Editing a minibinder against a bacterial PepSY-like protein

The target is a beta-lactamase-inhibitor-like PepSY-like domain-containing protein from Bacteria.

Target sequence: MKKILITATALFSTLLLCIGSNAQGTAVPSEVLSSFNAHFKNPQMSRWVAIHDSHVATFTMDGQNWRDAYFTNEGDFKGVGHYITFDQLPIGVQEKLNNDYNSYGIIELYQFDCTESGICFFATMRNEKNTLTLKLDDLGYVAYSKKDKIKQIKPTDALAATTKSKNQ

Starting minibinder: MTEEQKKILKEFIEKAKNADKIYVVKPKPNRPYQFWFKKDGKIKNFYISPKDLELYLEIIKYLEKNYEFYIV

Structure prediction before any mutation:
Amino acid sequence: MKKILITATALFSTLLLCIGSNAQGTAVPSEVLSSFNAHFKNPQMSRWVAIHDSHVATFTMDGQNWRDAYFTNEGDFKGVGHYITFDQLPIGVQEKLNNDYNSYGIIELYQFDCTESGICFFATMRNEKNTLTLKLDDLGYVAYSKKDKIKQIKPTDALAATTKSKNQ
Amino acid sequence: MTEEQKKILKEFIEKAKNADKIYVVKPKPNRPYQFWFKKDGKIKNFYISPKDLELYLEIIKYLEKNYEFYIV
């Protein structure tokens, strides 16, 4: 029934929902745990989230470099992701963002290494009017684009927030 | 401040002088501190190690003294 929902785009949408809500601790299926331990040696500080048709482990193997491992509920390993900076993007992606999206600032960049389709990148970007979410391949072609309006902040409100009691 | 921190601050100051607008991105756990420099409608990012709170605060202090800046 929902065969197309396993795409990297579906995982990205699920990740966005997870970022916008509290992580939930759930029982992890034994198939998922077995798959996780088969793919990663000595995972540490693992935290699990169940999202739609997926289980996601956030973990580290060295205490410093954090990874997100994605599994179906049946334990199929779909890929691994992590946050990156602009300089860590392939040159084609850097050029695409600089040429076509340079009126937006970057909030987050996420690399996803998909087991079936290879490496892709998710960019969360923002200007004064909109938040823009992009999915790009490693050559910089945009496969997915979503634009959401944000509340506009007046310059005087921004200045007051930075120079005086910013919260109240 | 260490010599490496002073070098990064100097780089920030040079880029800030060239910018039309400067933004501070709200910090998130385990992510670099991040600033935007907007010039001629184009935005470029500047990153500070998430472990270097001291440098981040020195940059904020510099911005508060010398510029209007925006929070995103």

Every structure described here is a computed model, and the labels for better or worse binding come from scoring the interfaces in those models, not from any measurement.

The first variant puts asparagine in place of Gln34, on the binder's second strand, and the predicted effect is positive. Gln34 uses its side chain to hydrogen-bond the backbone of the target's Ile107. Asn34 reaches the backbone of both Ile106 and Ile107 in the target. The shorter amide may simply suit this stretch of target backbone better. Asn34 is carried forward.

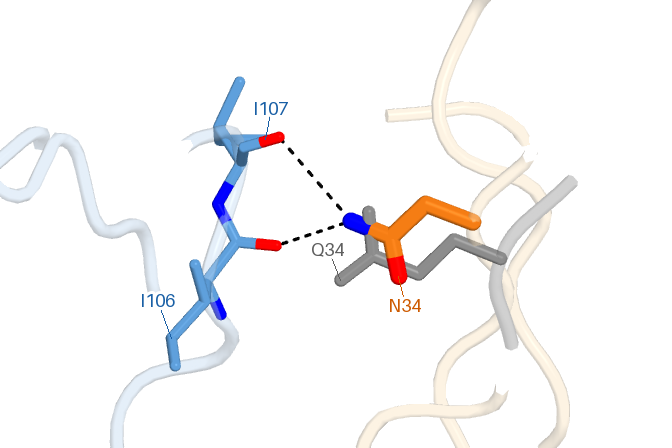
Close-up of asparagine in place of Gln34, with the old side chain in gray, the new one in orange and the target's Ile106 and Ile107 in blue. Only one of the repeated predictions is pictured each time, with dashes for its possible hydrogen bonds; the text counts only contacts that most of the models share.

Next comes isoleucine in place of Lys65, on the binder's second helix, which ranks lower than the running best. Neither side chain holds a steady contact with the target. The modelled pose moves, and the binder's Val72 comes away from the target's Ile107. Those contacts don't really explain the loss, and Lys65 stays.

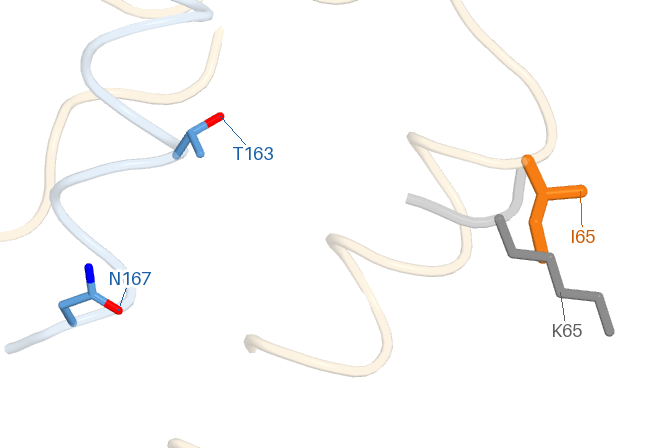
Close-up of isoleucine in place of Lys65, with the target's Thr163 and Asn167.

Arginine in place of Lys28, in the loop between the first two strands, brings a predicted loss. In the running best, Lys28 makes only slight contact with the target's Glu108, whereas Arg28 forms a salt bridge with it. On charge alone that looks favorable, yet the whole pose shifts and the ranking falls. The contacts leave the reason open, and Lys28 is kept.

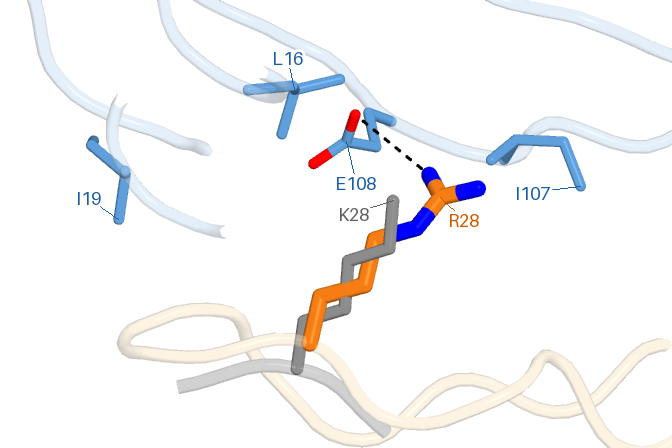
Close-up of arginine in place of Lys28, with the target's Leu16, Ile19, Ile107 and Glu108.

With phenylalanine in place of Tyr67, in the loop near the binder's C-terminus, predicted affinity is essentially unchanged. The swap removes a hydroxyl from a side chain that has no steady target contact. Elsewhere, the binder's Lys51 loses a hydrogen bond to the target's Gln64, and Val72 loses its packing on Ile107. Since the ranking holds, those two peripheral contacts probably count for little. The running best keeps Tyr67.

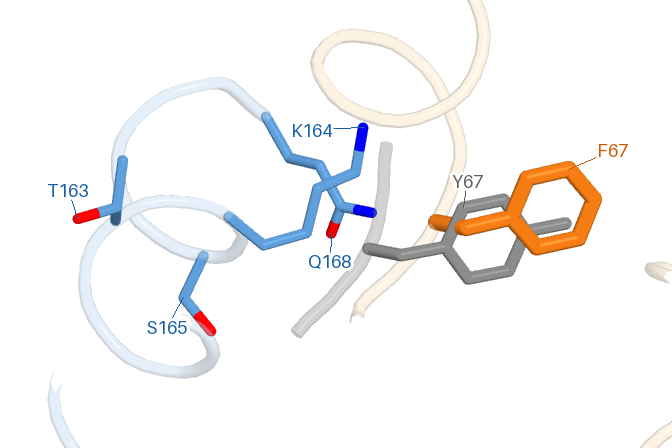
Close-up of phenylalanine in place of Tyr67, with the target's Thr163, Lys164, Ser165 and Gln168.

Methionine in place of Arg31, in the same loop as Lys28, ranks lower. Arg31 hydrogen-bonds and packs against the target's Tyr83 and makes a salt bridge with its Glu108. Met31 still lies against both residues but has no charge to offer Glu108, which is a likely reason for the loss. The binder's Asn34 also gives up its hydrogen bond to the Ile107 backbone. Arg31 remains.

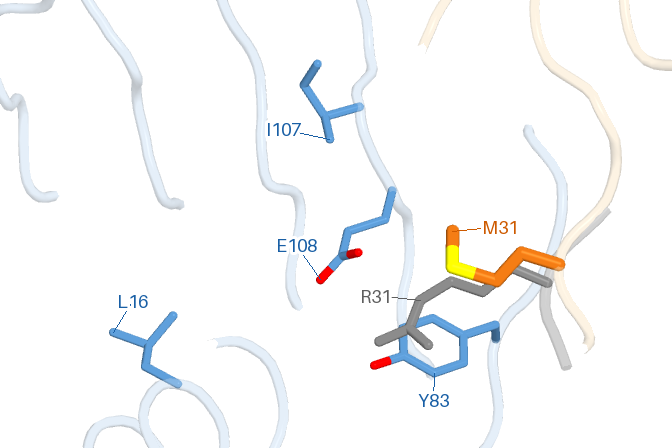
Close-up of methionine in place of Arg31, with the target's Leu16, Tyr83, Ile107 and Glu108.

One residue along, glutamine in place of Pro32 gives a predicted gain. Both side chains pack on the target's Thr85, so the local contact looks much the same. The pose shifts, and two contacts go: Asn34 with the Ile107 backbone, and Lys51 with the target's Gln64. Nothing in this list accounts for the improvement. Gln32 joins the running best.

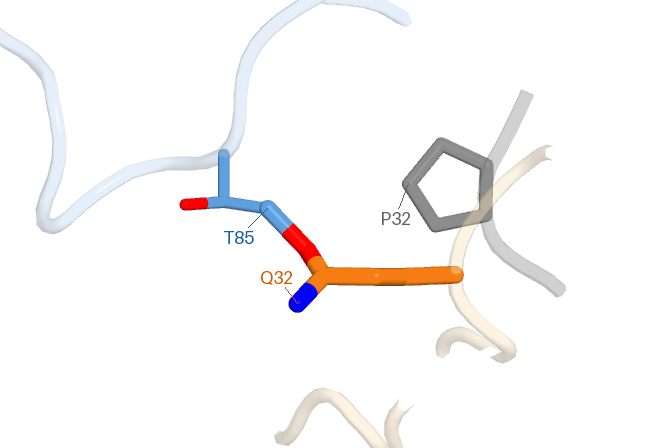
Close-up of glutamine in place of Pro32, with the target's Thr85.

Leucine in place of Tyr47, on the binder's third strand, lowers predicted affinity. Tyr47 packs on the target's Phe86, and Leu47 does too, though in a shifted pose. What differs is the aromatic ring, and a plausible reading is that a flat ring covers Phe86 better than a small branched chain. Tyr47 stays in place.

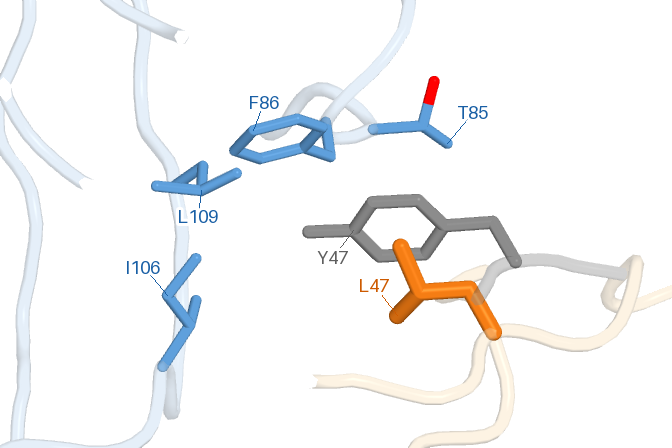
Close-up of leucine in place of Tyr47, with the target's Thr85, Phe86, Ile106 and Leu109.

A double variant has lysine in place of Gln32 and aspartate in place of Asn34, and its predicted effect is strongly negative. In the running best, Gln32 packs on the target's Thr85 and Asn34 hydrogen-bonds the backbone of Ile106. With both swaps the model no longer settles on a dependable placement, so there are no new contacts to read. Two charges arrive together, and nothing here separates their effects. Both swaps are dropped.

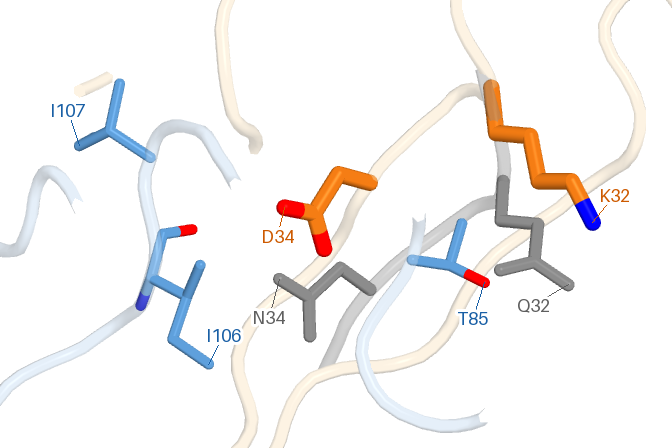
Close-up of lysine in place of Gln32 and aspartate in place of Asn34, with the target's Thr85, Ile106 and Ile107.

Tryptophan in place of Tyr47 ranks higher. The side chain still packs on the target's Phe86 and now touches Ile106 as well. The larger aromatic surface probably covers more of this greasy patch, which fits the loss seen with leucine at the same position. Trp47 is carried forward.

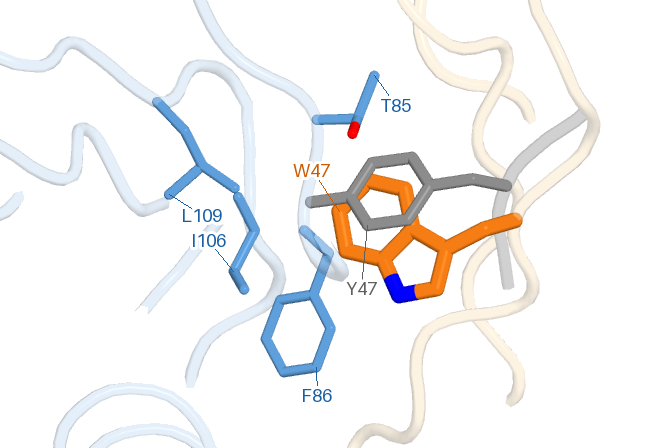
Close-up of tryptophan in place of Tyr47, with the target's Thr85, Phe86, Ile106 and Leu109.

Phenylalanine in place of Lys42, at the start of the binder's third strand, leaves the ranking about where it was. Lys42 packs on the target's Asn102, and so does Phe42. Trading a charged chain for an aromatic one makes no clear difference, which suggests that this contact asks little of the side chain. Lys42 is retained.

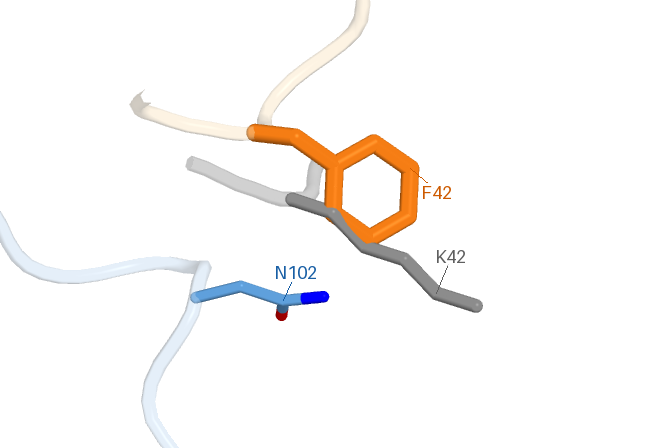
Close-up of phenylalanine in place of Lys42, with the target's Asn102.

Another double variant, threonine in place of Val25 and tyrosine in place of Arg31, ranks lower. Val25, on the first strand, packs on the target's Ile107, while Thr25 has only faint contact there. Tyr31 packs on the target's Tyr83, Ile84 and Glu108 and hydrogen-bonds the backbone of Ile84 and Leu109. The pose shifts, and the binder's Asn34 and Trp47 both lose contacts with Ile106. The two swaps can't be told apart here, and neither is kept.

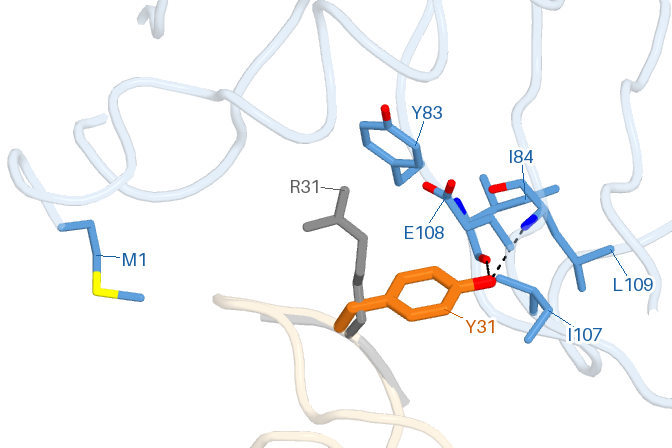
Close-up of tyrosine in place of Arg31 from the double variant, with the target's Met1, Tyr83, Ile84, Ile107, Glu108 and Leu109.

Glutamate in place of Arg31 causes a large predicted loss. Glu31 still packs on the target's Tyr83, but the hydrogen bond is gone and a negative charge now sits close to the target's Glu108. Repulsion between like charges is the likely cause. Arg31 stays.

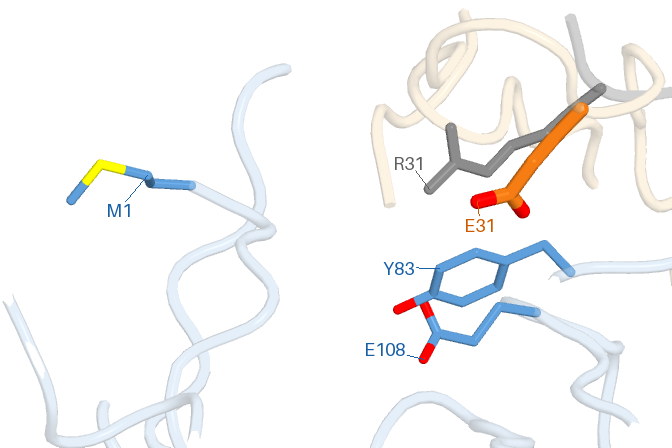
Close-up of glutamate in place of Arg31, with the target's Met1, Tyr83 and Glu108.

Phenylalanine in place of Tyr33, on the second strand, is paired with lysine in place of Glu64, on the second helix, and the predicted effect is positive. None of the four side chains has a steady target contact. Around them, the binder's Asn30 gains packing on the target's Trp66, and Asn34 packs on Ile106 and moves its hydrogen bond from the Ile106 backbone to that of Ile107. Lys28 loses a salt bridge with Glu108, and Trp47 loses its touch on Ile106. The source of the gain is unclear, as is each swap's share in it. Phe33 and Lys64 are both carried forward.

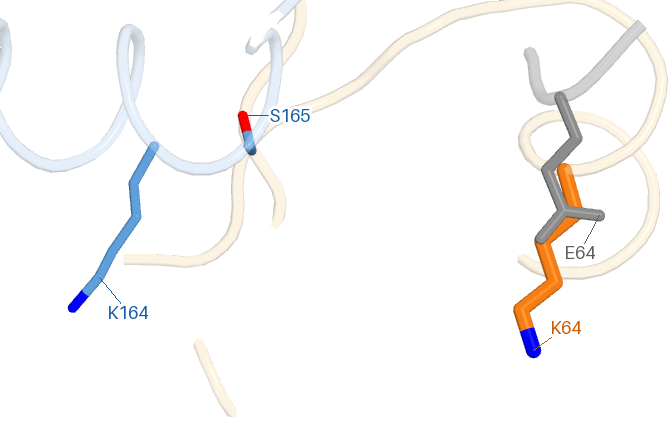
Close-up of lysine in place of Glu64, with the target's Lys164 and Ser165.

Tyrosine in place of Asn45, in the middle of the third strand, ranks lower. Asn45 packs on the target's Ile106 and hydrogen-bonds its backbone. Tyr45 has a longer list of contacts: it packs on Phe86, Gly105, Ile106 and Met125, and hydrogen-bonds the backbone of Leu97, Tyr101 and Tyr104. But the pose shifts and the bond to Ile106 is lost. The bulkier side chain may displace the strand from a better fit. Asn45 is kept.

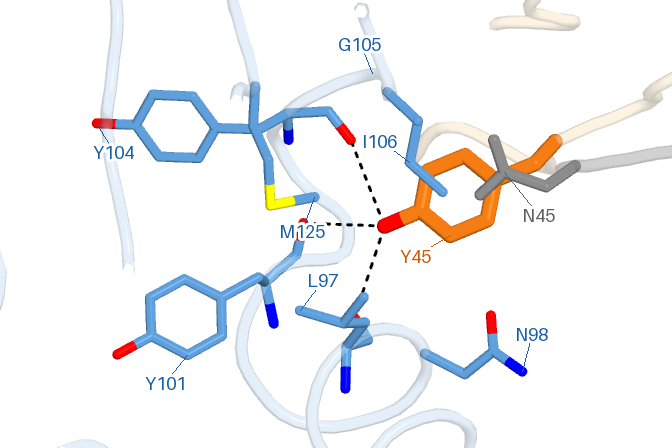
Close-up of tyrosine in place of Asn45, with the target's Leu97, Asn98, Tyr101, Tyr104, Gly105, Ile106 and Met125.

Tyrosine in place of Arg31, this time on its own, brings a large predicted loss. Arg31 hydrogen-bonds and packs on the target's Tyr83 and holds a salt bridge with Glu108. Tyr31 packs on Tyr83, Ile84 and Glu108 and bonds to the backbone of Ile84 and Leu109, but it has no positive charge for Glu108, which probably matters more. The pose moves too, and Asn30 loses its packing on the target's Trp66. Arg31 stays, and this swap is enough by itself to do harm.

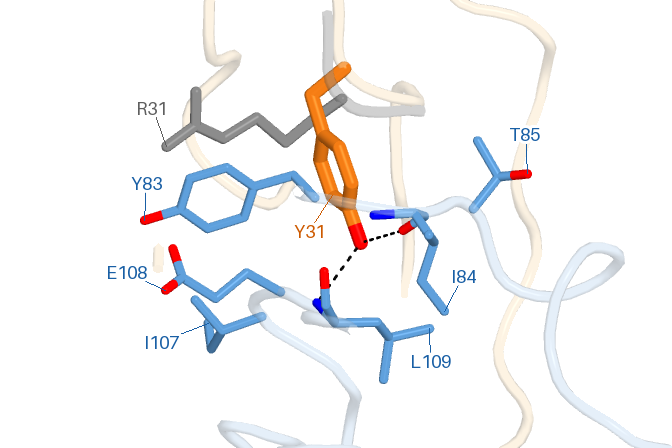
Close-up of tyrosine in place of Arg31, with the old binder laid onto the new pose and the target's Tyr83, Ile84, Thr85, Ile107, Glu108 and Leu109.

Arginine in place of Lys42 makes no real difference to predicted affinity. Its contact with the target's Asn102 is fainter than lysine's, while the neighboring Ile43 of the binder gains packing on the target's Ser103. The positive charge is preserved, and the small changes seem to matter little. Lys42 remains.

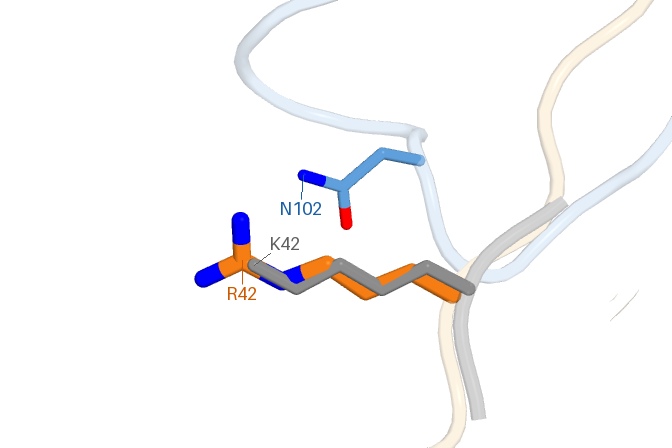
Close-up of arginine in place of Lys42, with the target's Asn102.

Arginine in place of Lys38, near the end of the second strand, ranks level with the running best. Lys38 makes a salt bridge with the target's Glu128. Arg38 keeps it and adds a hydrogen bond to the backbone of Ser103. In the shifted pose, however, the binder's Lys21 loses its own salt bridge with Glu128. Gain and loss may roughly cancel. Lys38 is kept.

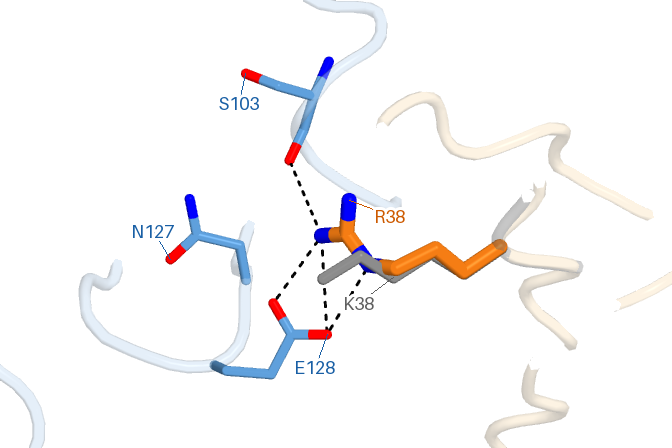
Close-up of arginine in place of Lys38, with the old binder laid onto the new pose and the target's Ser103, Asn127 and Glu128.

For glutamine in place of Asn45, the predicted effect is negative. Gln45 keeps the hydrogen bond to the Ile106 backbone, adds one to the backbone of Tyr104, and packs on Gly105 as well as Ile106. The pose shifts all the same. As with tyrosine here, more contacts don't mean a better ranking, and the extra length may be what this spot tolerates poorly. Asn45 stays.

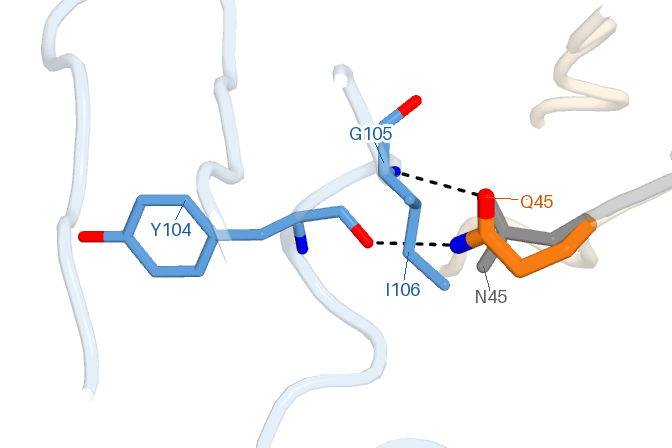
Close-up of glutamine in place of Asn45, with the old binder laid onto the new pose and the target's Tyr104, Gly105 and Ile106.

Serine in place of Lys42 leaves predicted affinity about the same. The small side chain only grazes the target's Asn102, while the binder's Ile43 packs on Ser103 and Pro50 on Thr85. Losing both length and charge costs nothing visible, so the position appears permissive. Lys42 is retained.

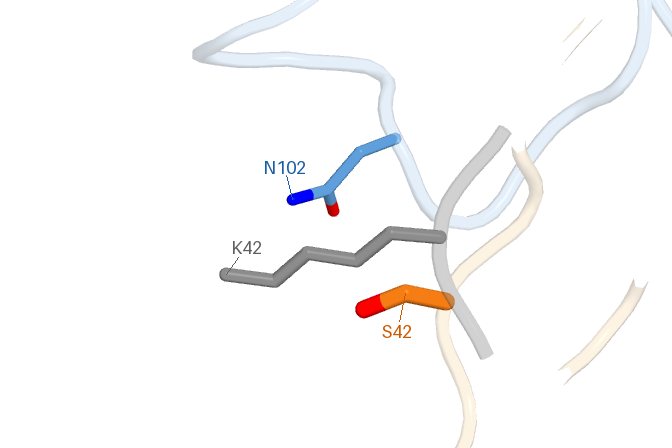
Close-up of serine in place of Lys42, with the target's Asn102.

The overall best is therefore the variant that carries Gln32, Phe33, Asn34, Trp47 and Lys64, and it ranks far higher than the starting design.

Final design: MTEEQKKILKEFIEKAKNADKIYVVKPKPNRQFNFWFKKDGKIKNFWISPKDLELYLEIIKYLKKNYEFYIV

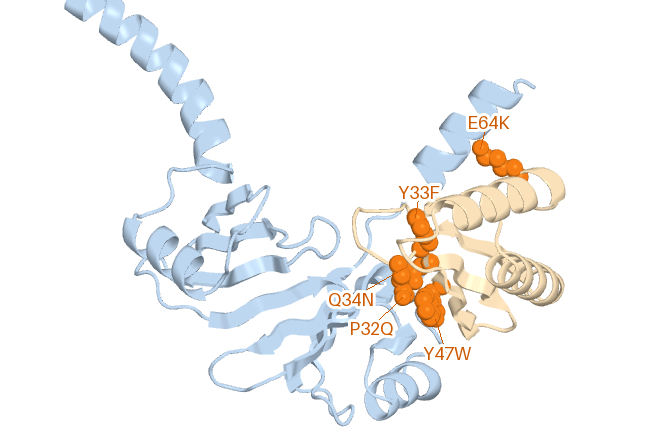
The whole final complex, with the target in pale blue, the binder in pale orange and the side chains that differ from the start as orange spheres.

What does this target want from a binder? The predictions favor a positive charge facing Glu108, supplied by Arg31, which also contacts Tyr83. Methionine, tyrosine and glutamate all rank lower there, and an acidic side chain is the one to avoid most clearly on chemical grounds. More charge near Glu108 isn't automatically better, though, since arginine at position 28 ranks lower despite its salt bridge.

Position 47 favors a large aromatic side chain over Phe86: tryptophan ranks above tyrosine, and tyrosine above leucine. Along the target's Ile106 and Ile107 backbone, compact asparagines do well. At position 34 asparagine outranks glutamine, and at position 45 it outranks both glutamine and tyrosine, so longer side chains are best avoided at these two sites. Glutamine is preferred to proline at position 32, for reasons the contacts don't show. Lysine at 32 with aspartate at 34 is a pair to avoid, though which one does the damage is unknown.

Near Glu128, lysine and arginine serve equally well at position 38; an uncharged residue is untested. Position 42 accepts lysine, phenylalanine, arginine or serine, so it is a reasonable place to change for other reasons. Phe33 and Lys64 help as a pair, with their separate shares unknown. Trp36, which packs across Gly105, Ile106, Ile107 and Arg126 in the final model, is never varied, so its importance is only suggested by its contacts. The broadest lesson is that a longer contact list does not guarantee a higher ranking: a swap can add contacts and still disturb a pose that the predictions favor.